# Design review: a minibinder for EthD

The target is the ethyl tert-butyl ether degradation protein EthD from Hirsutella.

Target sequence: MPAIVMITYARSPDLQFNHSHYYSTHMPLCNQKWAKYGFQSWDVVEMTEDSPYALMCVMRWTSMEAYQKAMQEEGAEIMADIKNFTNVRPVALKGTVKEQWSAGK

Starting binder sequence: GKLTLEEAYKKYEKKLKALRKEFEENPEAVTVEEAKEMLYKVFDKFLETVDKKVAEEEKKAKILVDYFIDQAEENTNYMIEEVKKAKAAQ

Folding the sequences together gives this model.
Amino acid sequence: MPAIVMITYARSPDLQFNHSHYYSTHMPLCNQKWAKYGFQSWDVVEMTEDSPYALMCVMRWTSMEAYQKAMQEEGAEIMADIKNFTNVRPVALKGTVKEQWSAGK
Amino acid sequence: GKLTLEEAYKKYEKKLKALRKEFEENPEAVTVEEAKEMLYKVFDKFLETVDKKVAEEEKKAKILVDYFIDQAEENTNYMIEEVKKAKAAQ
Repeated sequence: MPAIVMITYARSPDLQFNHSHYYSTHMPLCNQKWAKYGFQSWDVVEMTEDSPYALMCVMRWTSMEAYQKAMQEEGAEIMADIKNFTNVRPVALKGTVKEQWSAGK
Repeated sequence: GKLTLEEAYKKYEKKLKALRKEFEENPEAVTVEEAKEMLYKVFDKFLETVDKKVAEEEKKAKILVDYFIDQAEENTNYMIEEVKKAKAAQ
């Protein structure tokens, strides 16, 4: 069953976030490291001001097992890069897709 | 000398990957309890390496240290669950 993993960055007065590095280096590193693990897509979302999160990356995986294996085997460099774009610890919210609808063609 | 946090975690990653391969290739070679002991030993070795061999300057970044440790713990627990599932399917 497909999985969604939402990587969240908490909003705070002292939040530092380098968007250029995130888009040009961090996310391409994820693509490179996780391509063979069922990593399907991501959206980086700038959250509305009423959200407790400033930014969220919504990742889609072929399964929860694929995500866990990717983190187990190719997580080191990705985690080490976090300090290069933010001063907050990301929090991962994870789930399996049970129902889905889309406005298809 | 002194390791970075990433280097310490990569040593743990390699050991975990090797154990996954052993468990997948020889699922009958160990019991669930033996697999847990092997996995906890690898995790405990990572914690020891962070404490004793990672540069103190690296450890001042507590957010990053905690992130690596928590991910290693999550990986270890998930691998234990995978071993349990493989045993139940036999």

All structures and binding outcomes here are computational predictions, not measurements.

## Step 1: Y9F, E13A

In binder helix 1, Tyr9 lies against target Ala76 and Met79, while Glu13 touches Ala76 and hydrogen-bonds to the target backbone at Gly75 and Ala76. Together, Y9F and E13A are predicted to strengthen binding greatly, and this variant becomes the current lead.

Phe9 keeps the tyrosine's contacts, and Ala13 only grazes target Gln72. Binder Leu64 gains target Ile82, and binder Phe68 gains Ala76. Removing polar groups may let the nonpolar surfaces settle closer, though neither substitution is tested alone.

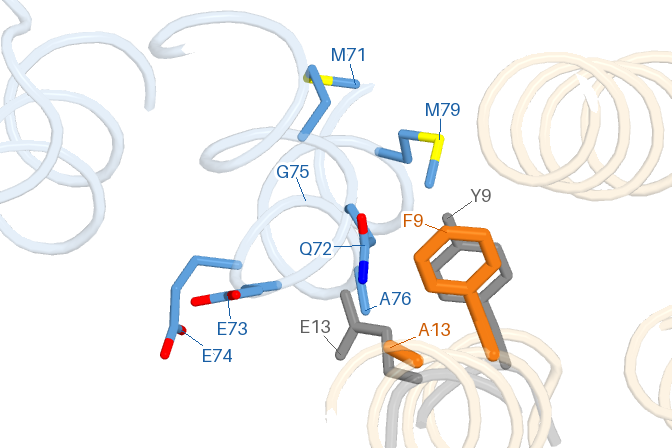
Y9F and E13A near target Gln72, Gly75, Ala76 and Met79, with old side chains gray, new ones orange and target residues blue. Throughout, dashed lines are the polar contacts of just the one model drawn; the text goes by what most predictions agree on, which may be fewer bonds.

## Step 2: L16D, I63E

L16D replaces a helix 1 leucine touching target Gln72, and I63E replaces a helix 4 isoleucine touching target Arg89. The pair is predicted to weaken binding sharply and is dropped.

The variant cannot be placed reliably, so its contacts are unknown. Glutamate beside arginine looks attractive, but losing nonpolar contact at both sites plausibly outweighs any charge pairing.

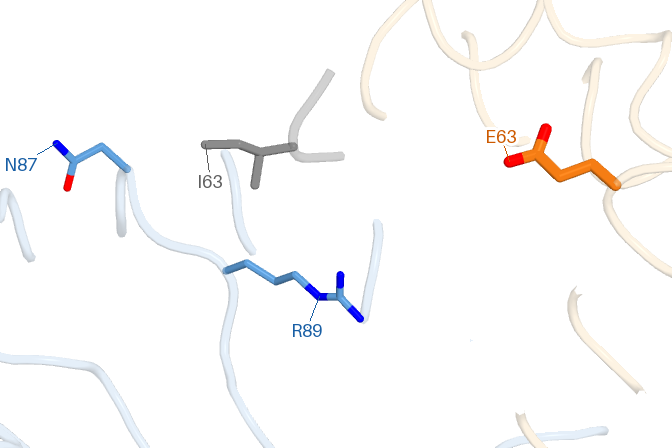
I63E beside target Asn87 and Arg89, with the variant overlaid on the earlier design's pose.

## Step 3: K10F, A13E, I63L, Y67S

Binder Lys10 touches target Ala76 and forms a salt bridge with Glu77, while Ala13 skims target Gln72. Binder Ile63 meets target Arg89, and Tyr67 covers target Met79, Ile82, Arg89 and Pro90. Binding is predicted to weaken greatly, so the current lead stands.

No dependable pose emerges. Shrinking Tyr67 to a polar serine could uncover a hydrophobic patch, but the other substitutions may share the blame.

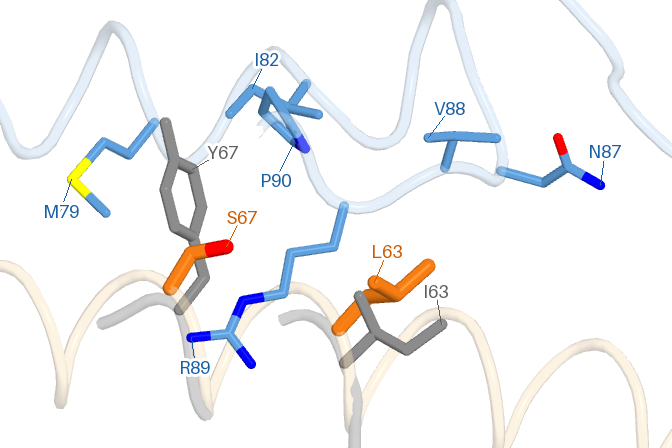
Y67S and I63L with target Met79, Ile82, Arg89 and Pro90.

## Step 4: K17Q

Lys17, in binder helix 1, rests against target Glu73. K17Q alone is predicted to weaken binding severely, and lysine stays.

The resulting pose is too uncertain to read. Although the current lead shows no salt bridge here, a positive charge near acidic Glu73 may help hold the helix in place.

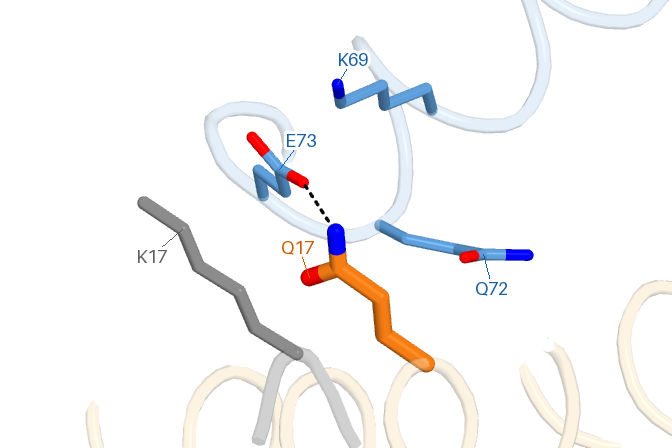
K17Q near target Lys69, Gln72 and Glu73.

## Step 5: I63T

I63T puts a smaller, more polar side chain where binder Ile63 meets target Arg89. The substitution is predicted to weaken binding substantially and is not kept.

Thr63 hardly reaches Arg89, and binder Leu64 loses target Ile82. A new salt bridge from binder Lys85 to target Glu65 does not compensate, suggesting that position 63 needs nonpolar bulk.

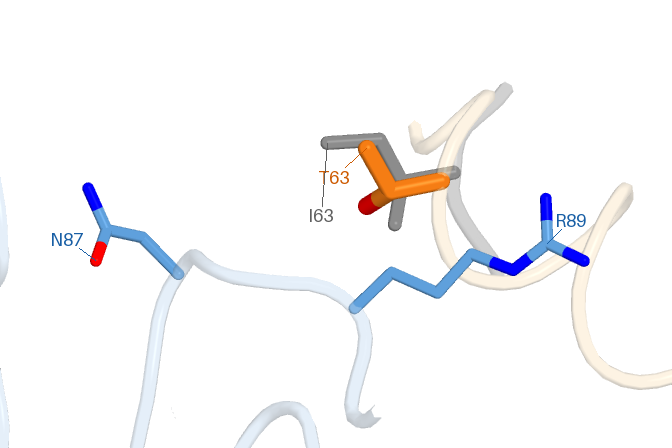
I63T beside target Asn87 and Arg89.

## Step 6: K10L, E74P

K10L removes the binder lysine that contacts target Ala76 and Glu77. E74P replaces a helix 4 glutamate that hydrogen-bonds to target Gln68 and pairs with target Lys94. The prediction is for much weaker binding, and both are discarded.

There is no trustworthy pose to inspect. Proline probably distorts helix 4 because it cannot donate a backbone hydrogen bond, and each substitution also removes a salt bridge.

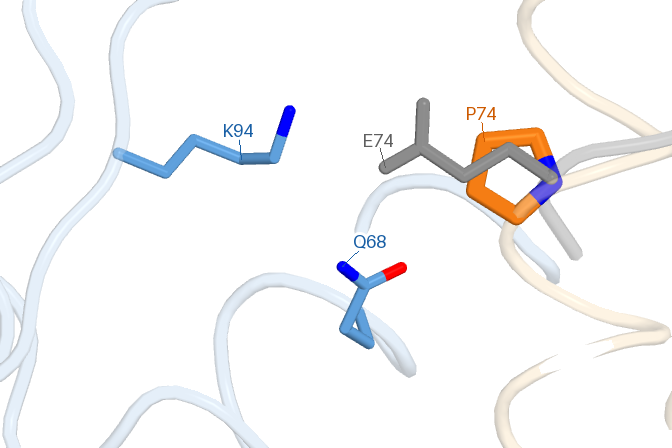
E74P near target Gln68 and Lys94, with the variant superimposed on the earlier design's pose.

## Step 7: I63W

I63W places a large aromatic ring where binder Ile63 touches Arg89 in a target loop. It is predicted to strengthen binding and joins the current lead.

Trp63 spreads across target Ile82, Asn87, Val88 and Arg89. Binder Leu64 shifts from target Ile82 to Lys83, while binder Phe68 and Asp70 lose close contact with target Ala76 and Arg89, respectively. The ring's broader coverage likely outweighs those losses.

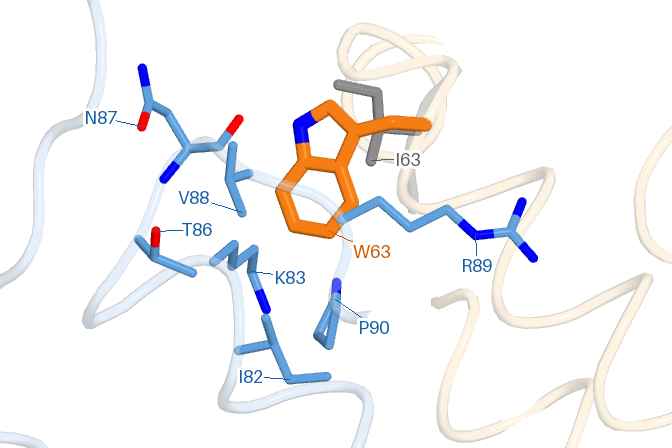
I63W with target Ile82, Asn87, Val88 and Arg89.

## Step 8: E6D, Q71L, E74A, N75S

Binder Glu6 lies against target Ala76, Glu77 and Ala80. On helix 4, Gln71 touches target Met71 and Met79, Glu74 bonds to target Gln68 and Lys94, and Asn75 meets target Gln72. This combination is predicted to weaken binding greatly and is set aside.

Ala74 makes no lasting contact, Leu71 loses Met71, and Asp6 loses Glu77, while Ser75 keeps Gln72. Binder Phe9 and Tyr78 also release target Met79 and Glu65, respectively. Losing Glu74's polar bonds is a plausible but unisolated cause.

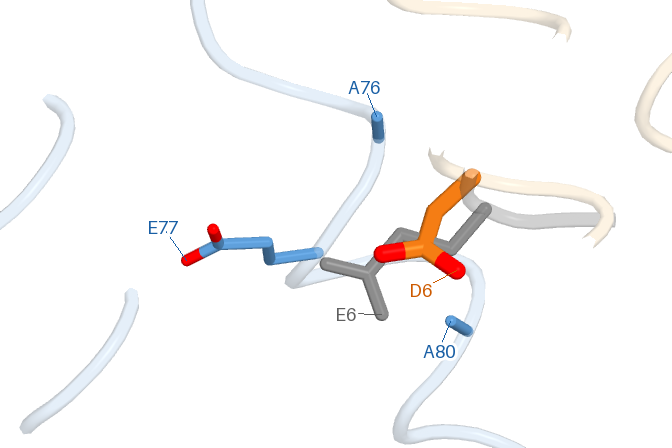
E6D beside target Ala76, Glu77 and Ala80.

## Step 9: K17Q, L64R, D66R, F68Y

Binder Lys17 touches target Glu73. On helix 4, Leu64 meets target Lys83, Asp66 brushes target Arg89, and Phe68 covers target Met79 and Ala80. The substitutions are predicted to weaken binding, leaving the current lead in place.

Arg64 brings positive charge close to Lys83, Tyr68 loses Ala80, and Arg66 remains peripheral. Gln17 keeps Glu73 and hydrogen-bonds to target Gln72. Repulsion at position 64 may add to the cost of K17Q seen in step 4.

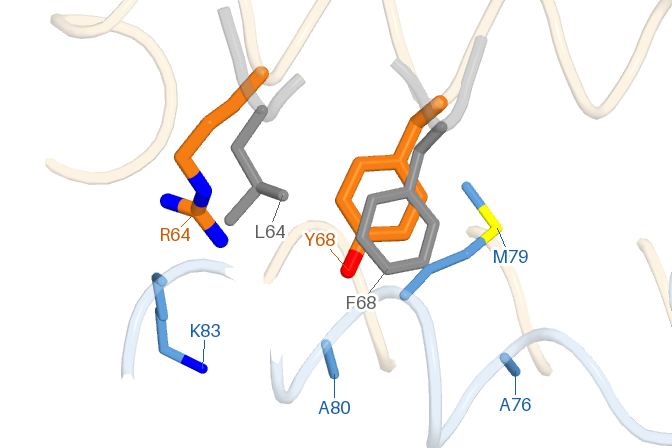
F68Y and L64R with target Ala76, Met79, Ala80 and Lys83.

## Step 10: K11I, N75D

K11I changes a helix 1 lysine with no persistent target contact, and N75D changes the asparagine against target Gln72. Predicted binding is about the same, and the pair is not adopted.

Ile11 stays out of the interface, Asp75 keeps Gln72, and binder Lys17 gains a salt bridge to target Glu73. Aspartate's similar shape probably lets it stand in for asparagine.

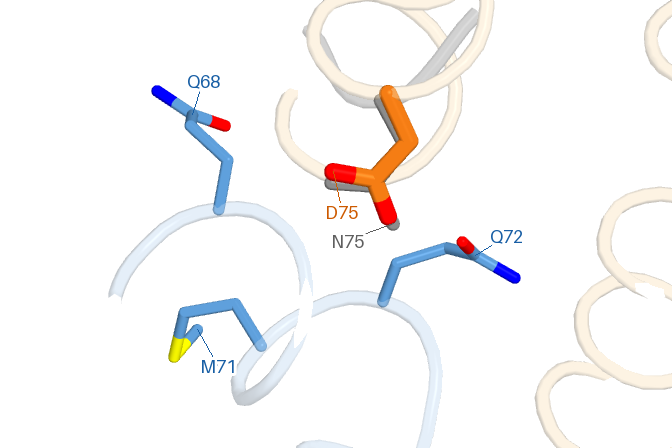
N75D near target Gln68, Met71 and Gln72.

## Step 11: A13M, Y67G, F68A, Y78W

Binder Ala13 grazes target Gln72. On helix 4, Tyr67 spans target Met79, Ile82, Arg89 and Pro90, Phe68 meets target Met79 and Ala80, and Tyr78 touches target Glu65 and Gln68. A large weakening of binding is predicted, and the variant is dropped.

Gly67 and Ala68 retain only glancing contacts, and binder Glu6 and Lys17 lose partners too. Met13 reaches Gln72, while Trp78 trades Glu65 for target Met64. Stripping the aromatic cover from Met79 is the likeliest cost.

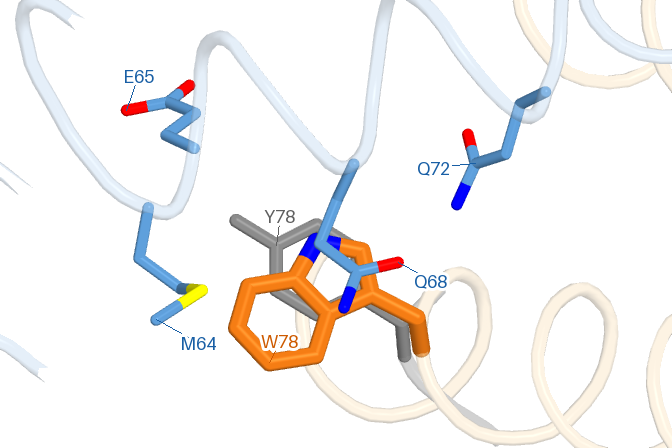
Y78W with target Met64, Glu65, Gln68 and Gln72.

## Step 12: L16Q, K17R, W63V, Y67W

Binder Leu16 and Lys17 touch target Gln72 and Glu73, respectively. Binder Trp63 and Tyr67 together cover target Met79, Ile82 and the loop from Asn87 to Pro90. Replacing them is predicted to weaken binding sharply, so the current lead remains.

Arg17 and Trp67 preserve their predecessors' contacts, but Gln16 scarcely reaches Gln72 and Val63 keeps only Arg89. Binder Leu64 also loses target Lys83. Given steps 5 and 7, lost bulk at position 63 probably contributes.

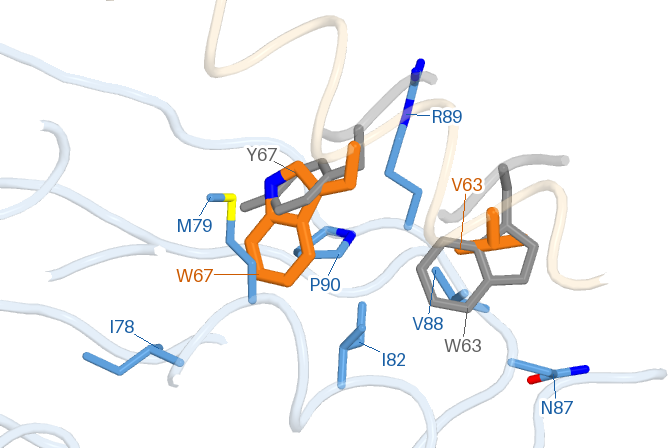
W63V and Y67W near target Met79, Ile82, Asn87, Val88, Arg89 and Pro90.

## Step 13: L16F, A61N, Y67L, N75D

Binder Leu16 and Asn75 both touch target Gln72, while Ala61, in a binder loop, has no stable partner. Binder Tyr67 covers target Met79, Ile82, Arg89 and Pro90. The set is predicted to strengthen binding, and all four substitutions enter the current lead.

Phe16 and Asp75 keep Gln72, Asn61 skims target Lys83, and Leu67 retains Met79 and Arg89. On helix 1, Ala13 gains a backbone hydrogen bond to target Gln72, Lys17 forms a salt bridge with target Glu73, and Arg20 leans against that glutamate. Better seating of helix 1 may explain the gain, but no single substitution can be credited.

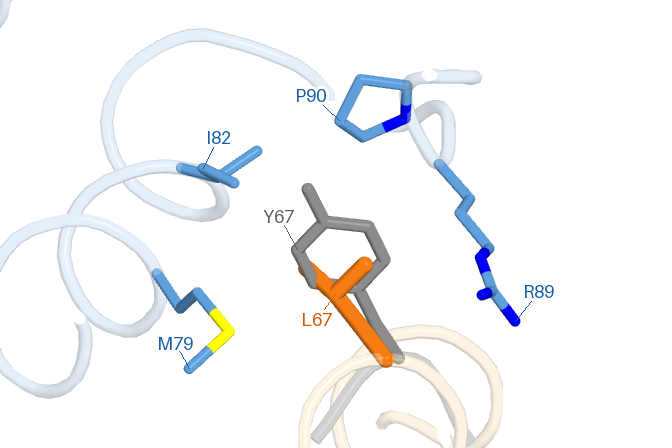
Y67L with target Met79, Ile82, Arg89 and Pro90.

## Step 14: R20L

Binder Arg20 hydrogen-bonds to target Gln72 and pairs with Glu73, but also sits against the target's positively charged Lys69. R20L leaves predicted binding essentially unchanged and is not retained.

Leu20 has no regular partner. Binder Phe16 loses Gln72 and binder Glu74 loses target Gln68, while binder Tyr78 and Lys85 gain target Lys69 and Glu65, respectively. These gains and relief from repulsion may offset the lost bonds.

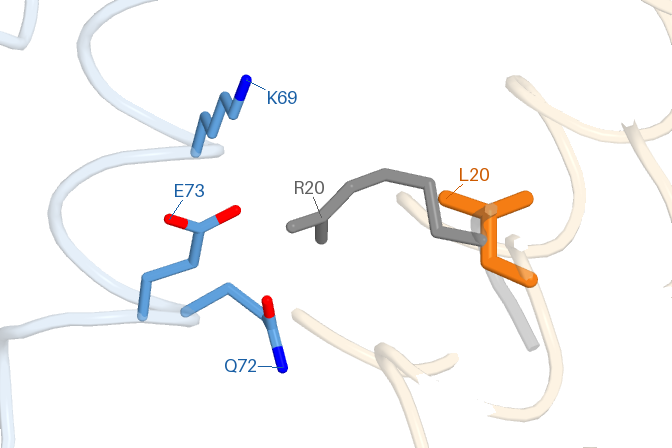
R20L near target Lys69, Gln72 and Glu73.

## Step 15: F9I, K10L, D66Y, Y78K

On helix 1, Phe9 touches target Ala76 and Met79, and Lys10 touches target Ala76 and Glu77. On helix 4, Asp66 brushes target Arg89, and Tyr78 meets target Glu65 and Gln68. Binding is predicted to weaken, and nothing is carried forward.

Ile9 moves to target Ala80, Lys78 loses Glu65, and binder Glu6 slips off Ala76 and Glu77. Leu10 and Tyr66 keep the earlier contacts. Losing the rings at positions 9 and 78 may outweigh new hydrogen bonds from binder Lys17 and Arg20 to the target backbone.

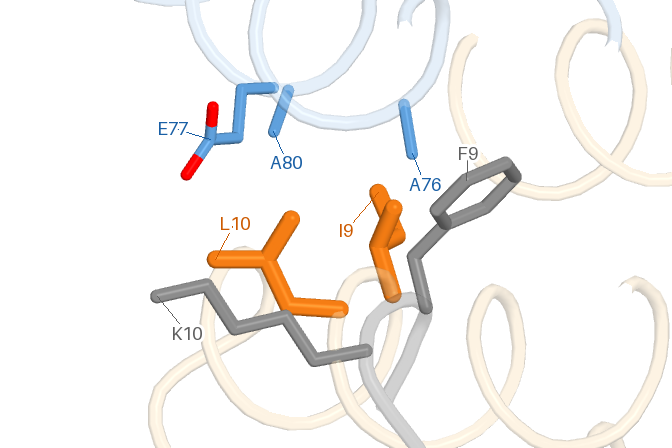
F9I and K10L near target Ala76, Glu77 and Ala80, with the old binder overlaid on the new pose.

## Step 16: E6S

Binder Glu6 touches target Ala76 and Ala80 as well as the similarly charged Glu77. With E6S, predicted binding holds roughly level, so glutamate stays.

Ser6 touches only Ala76. Reduced contact and reduced repulsion plausibly cancel.

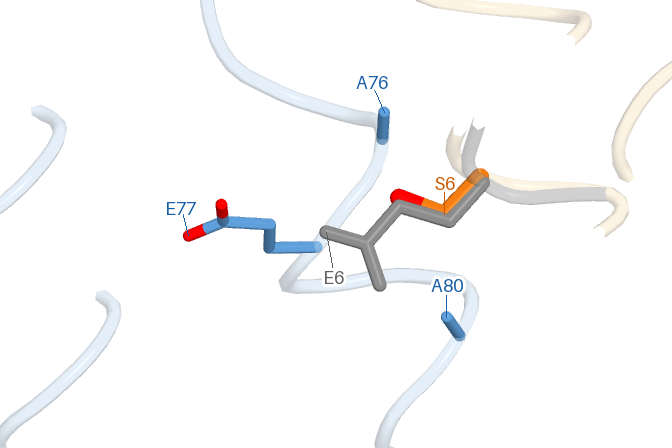
E6S beside target Ala76, Glu77 and Ala80.

## Step 17: D66N

D66N neutralizes a helix 4 aspartate in marginal contact with target Arg89. Little change in binding is predicted, and the current lead is kept.

Asn66 is just as marginal, suggesting that the charge here contributes little.

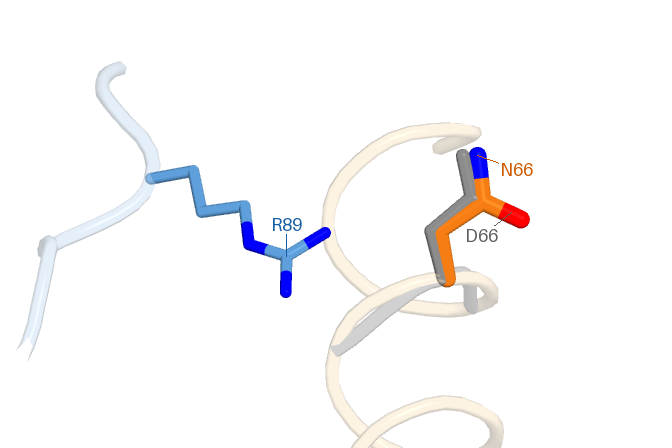
D66N beside target Arg89.

## Step 18: Y12L, N61H

Tyr12 in binder helix 1 grazes target Gln72, and Asn61 in the binder loop grazes target Lys83. The pair is predicted neither to strengthen nor to weaken binding appreciably, and is left out.

Leu12 loses contact, while His61 still skims Lys83. Binder Ala13 and Lys17 lose their hydrogen bond and salt bridge, but binder Trp63 gains Lys83 and Tyr78 gains target Lys69 and Gln72. These shifts may balance.

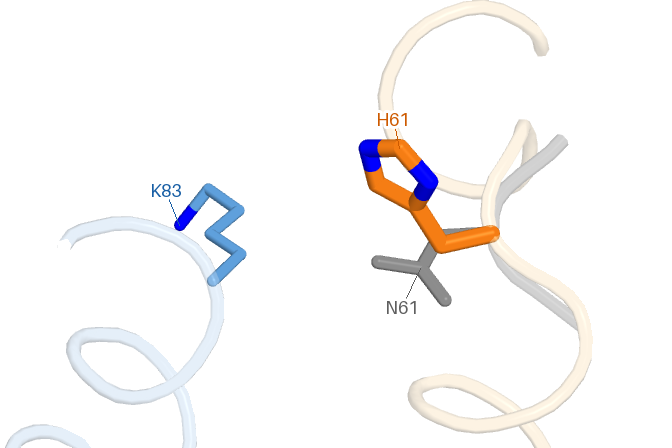
N61H beside target Lys83.

## The final design and what EthD wants

The best design is the lead from step 13, carrying Y9F, E13A, L16F, A61N, I63W, Y67L and N75D. It is predicted to bind far more strongly than the starting binder, with a confidently modelled interface.

Final binder sequence: GKLTLEEAFKKYAKKFKALRKEFEENPEAVTVEEAKEMLYKVFDKFLETVDKKVAEEEKKNKWLVDLFIDQAEEDTNYMIEEVKKAKAAQ

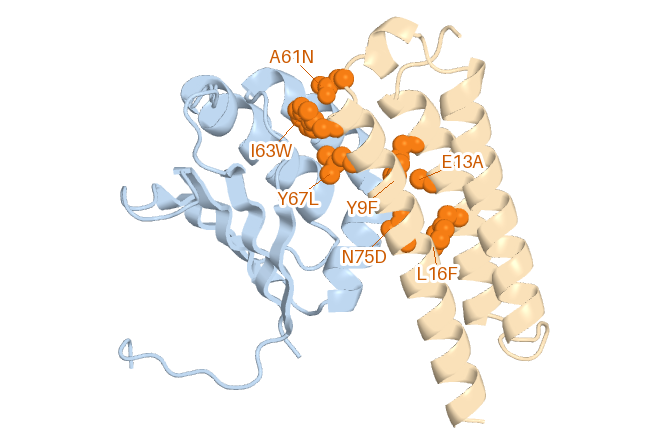
The whole final complex, with the target pale blue, the binder pale orange and side chains that differ from the start as orange spheres.

The predictions favor a nonpolar center over target Ala76, Met79, Ala80 and Ile82 and the adjoining loop. The clearest preference is for a large aromatic at binder position 63, where tryptophan also hydrogen-bonds to the backbone of target Asn87 in the final model. Binder Phe9, Leu64, Leu67 and Phe68 complete this surface, with a small alanine nearby at 13, although their support comes from combined substitutions. Position 67 accommodates either tyrosine or leucine.

Around that center, the predictions favor binder Lys17 opposite target Glu73. Less directly, they support binder Glu74 against target Gln68 and Lys94, a hydrophobic residue at 16 against target Gln72, and binder Tyr78 over target Glu65 and Gln68. Binder positions 6, 11, 12, 20, 61, 66 and 75 appear more forgiving.

They argue against shrinking position 63 or neutralizing Lys17. With less certainty, they also disfavor very small side chains at 67 and 68, polar ones at 16, proline within helix 4, and a positive charge at 64 facing target Lys83.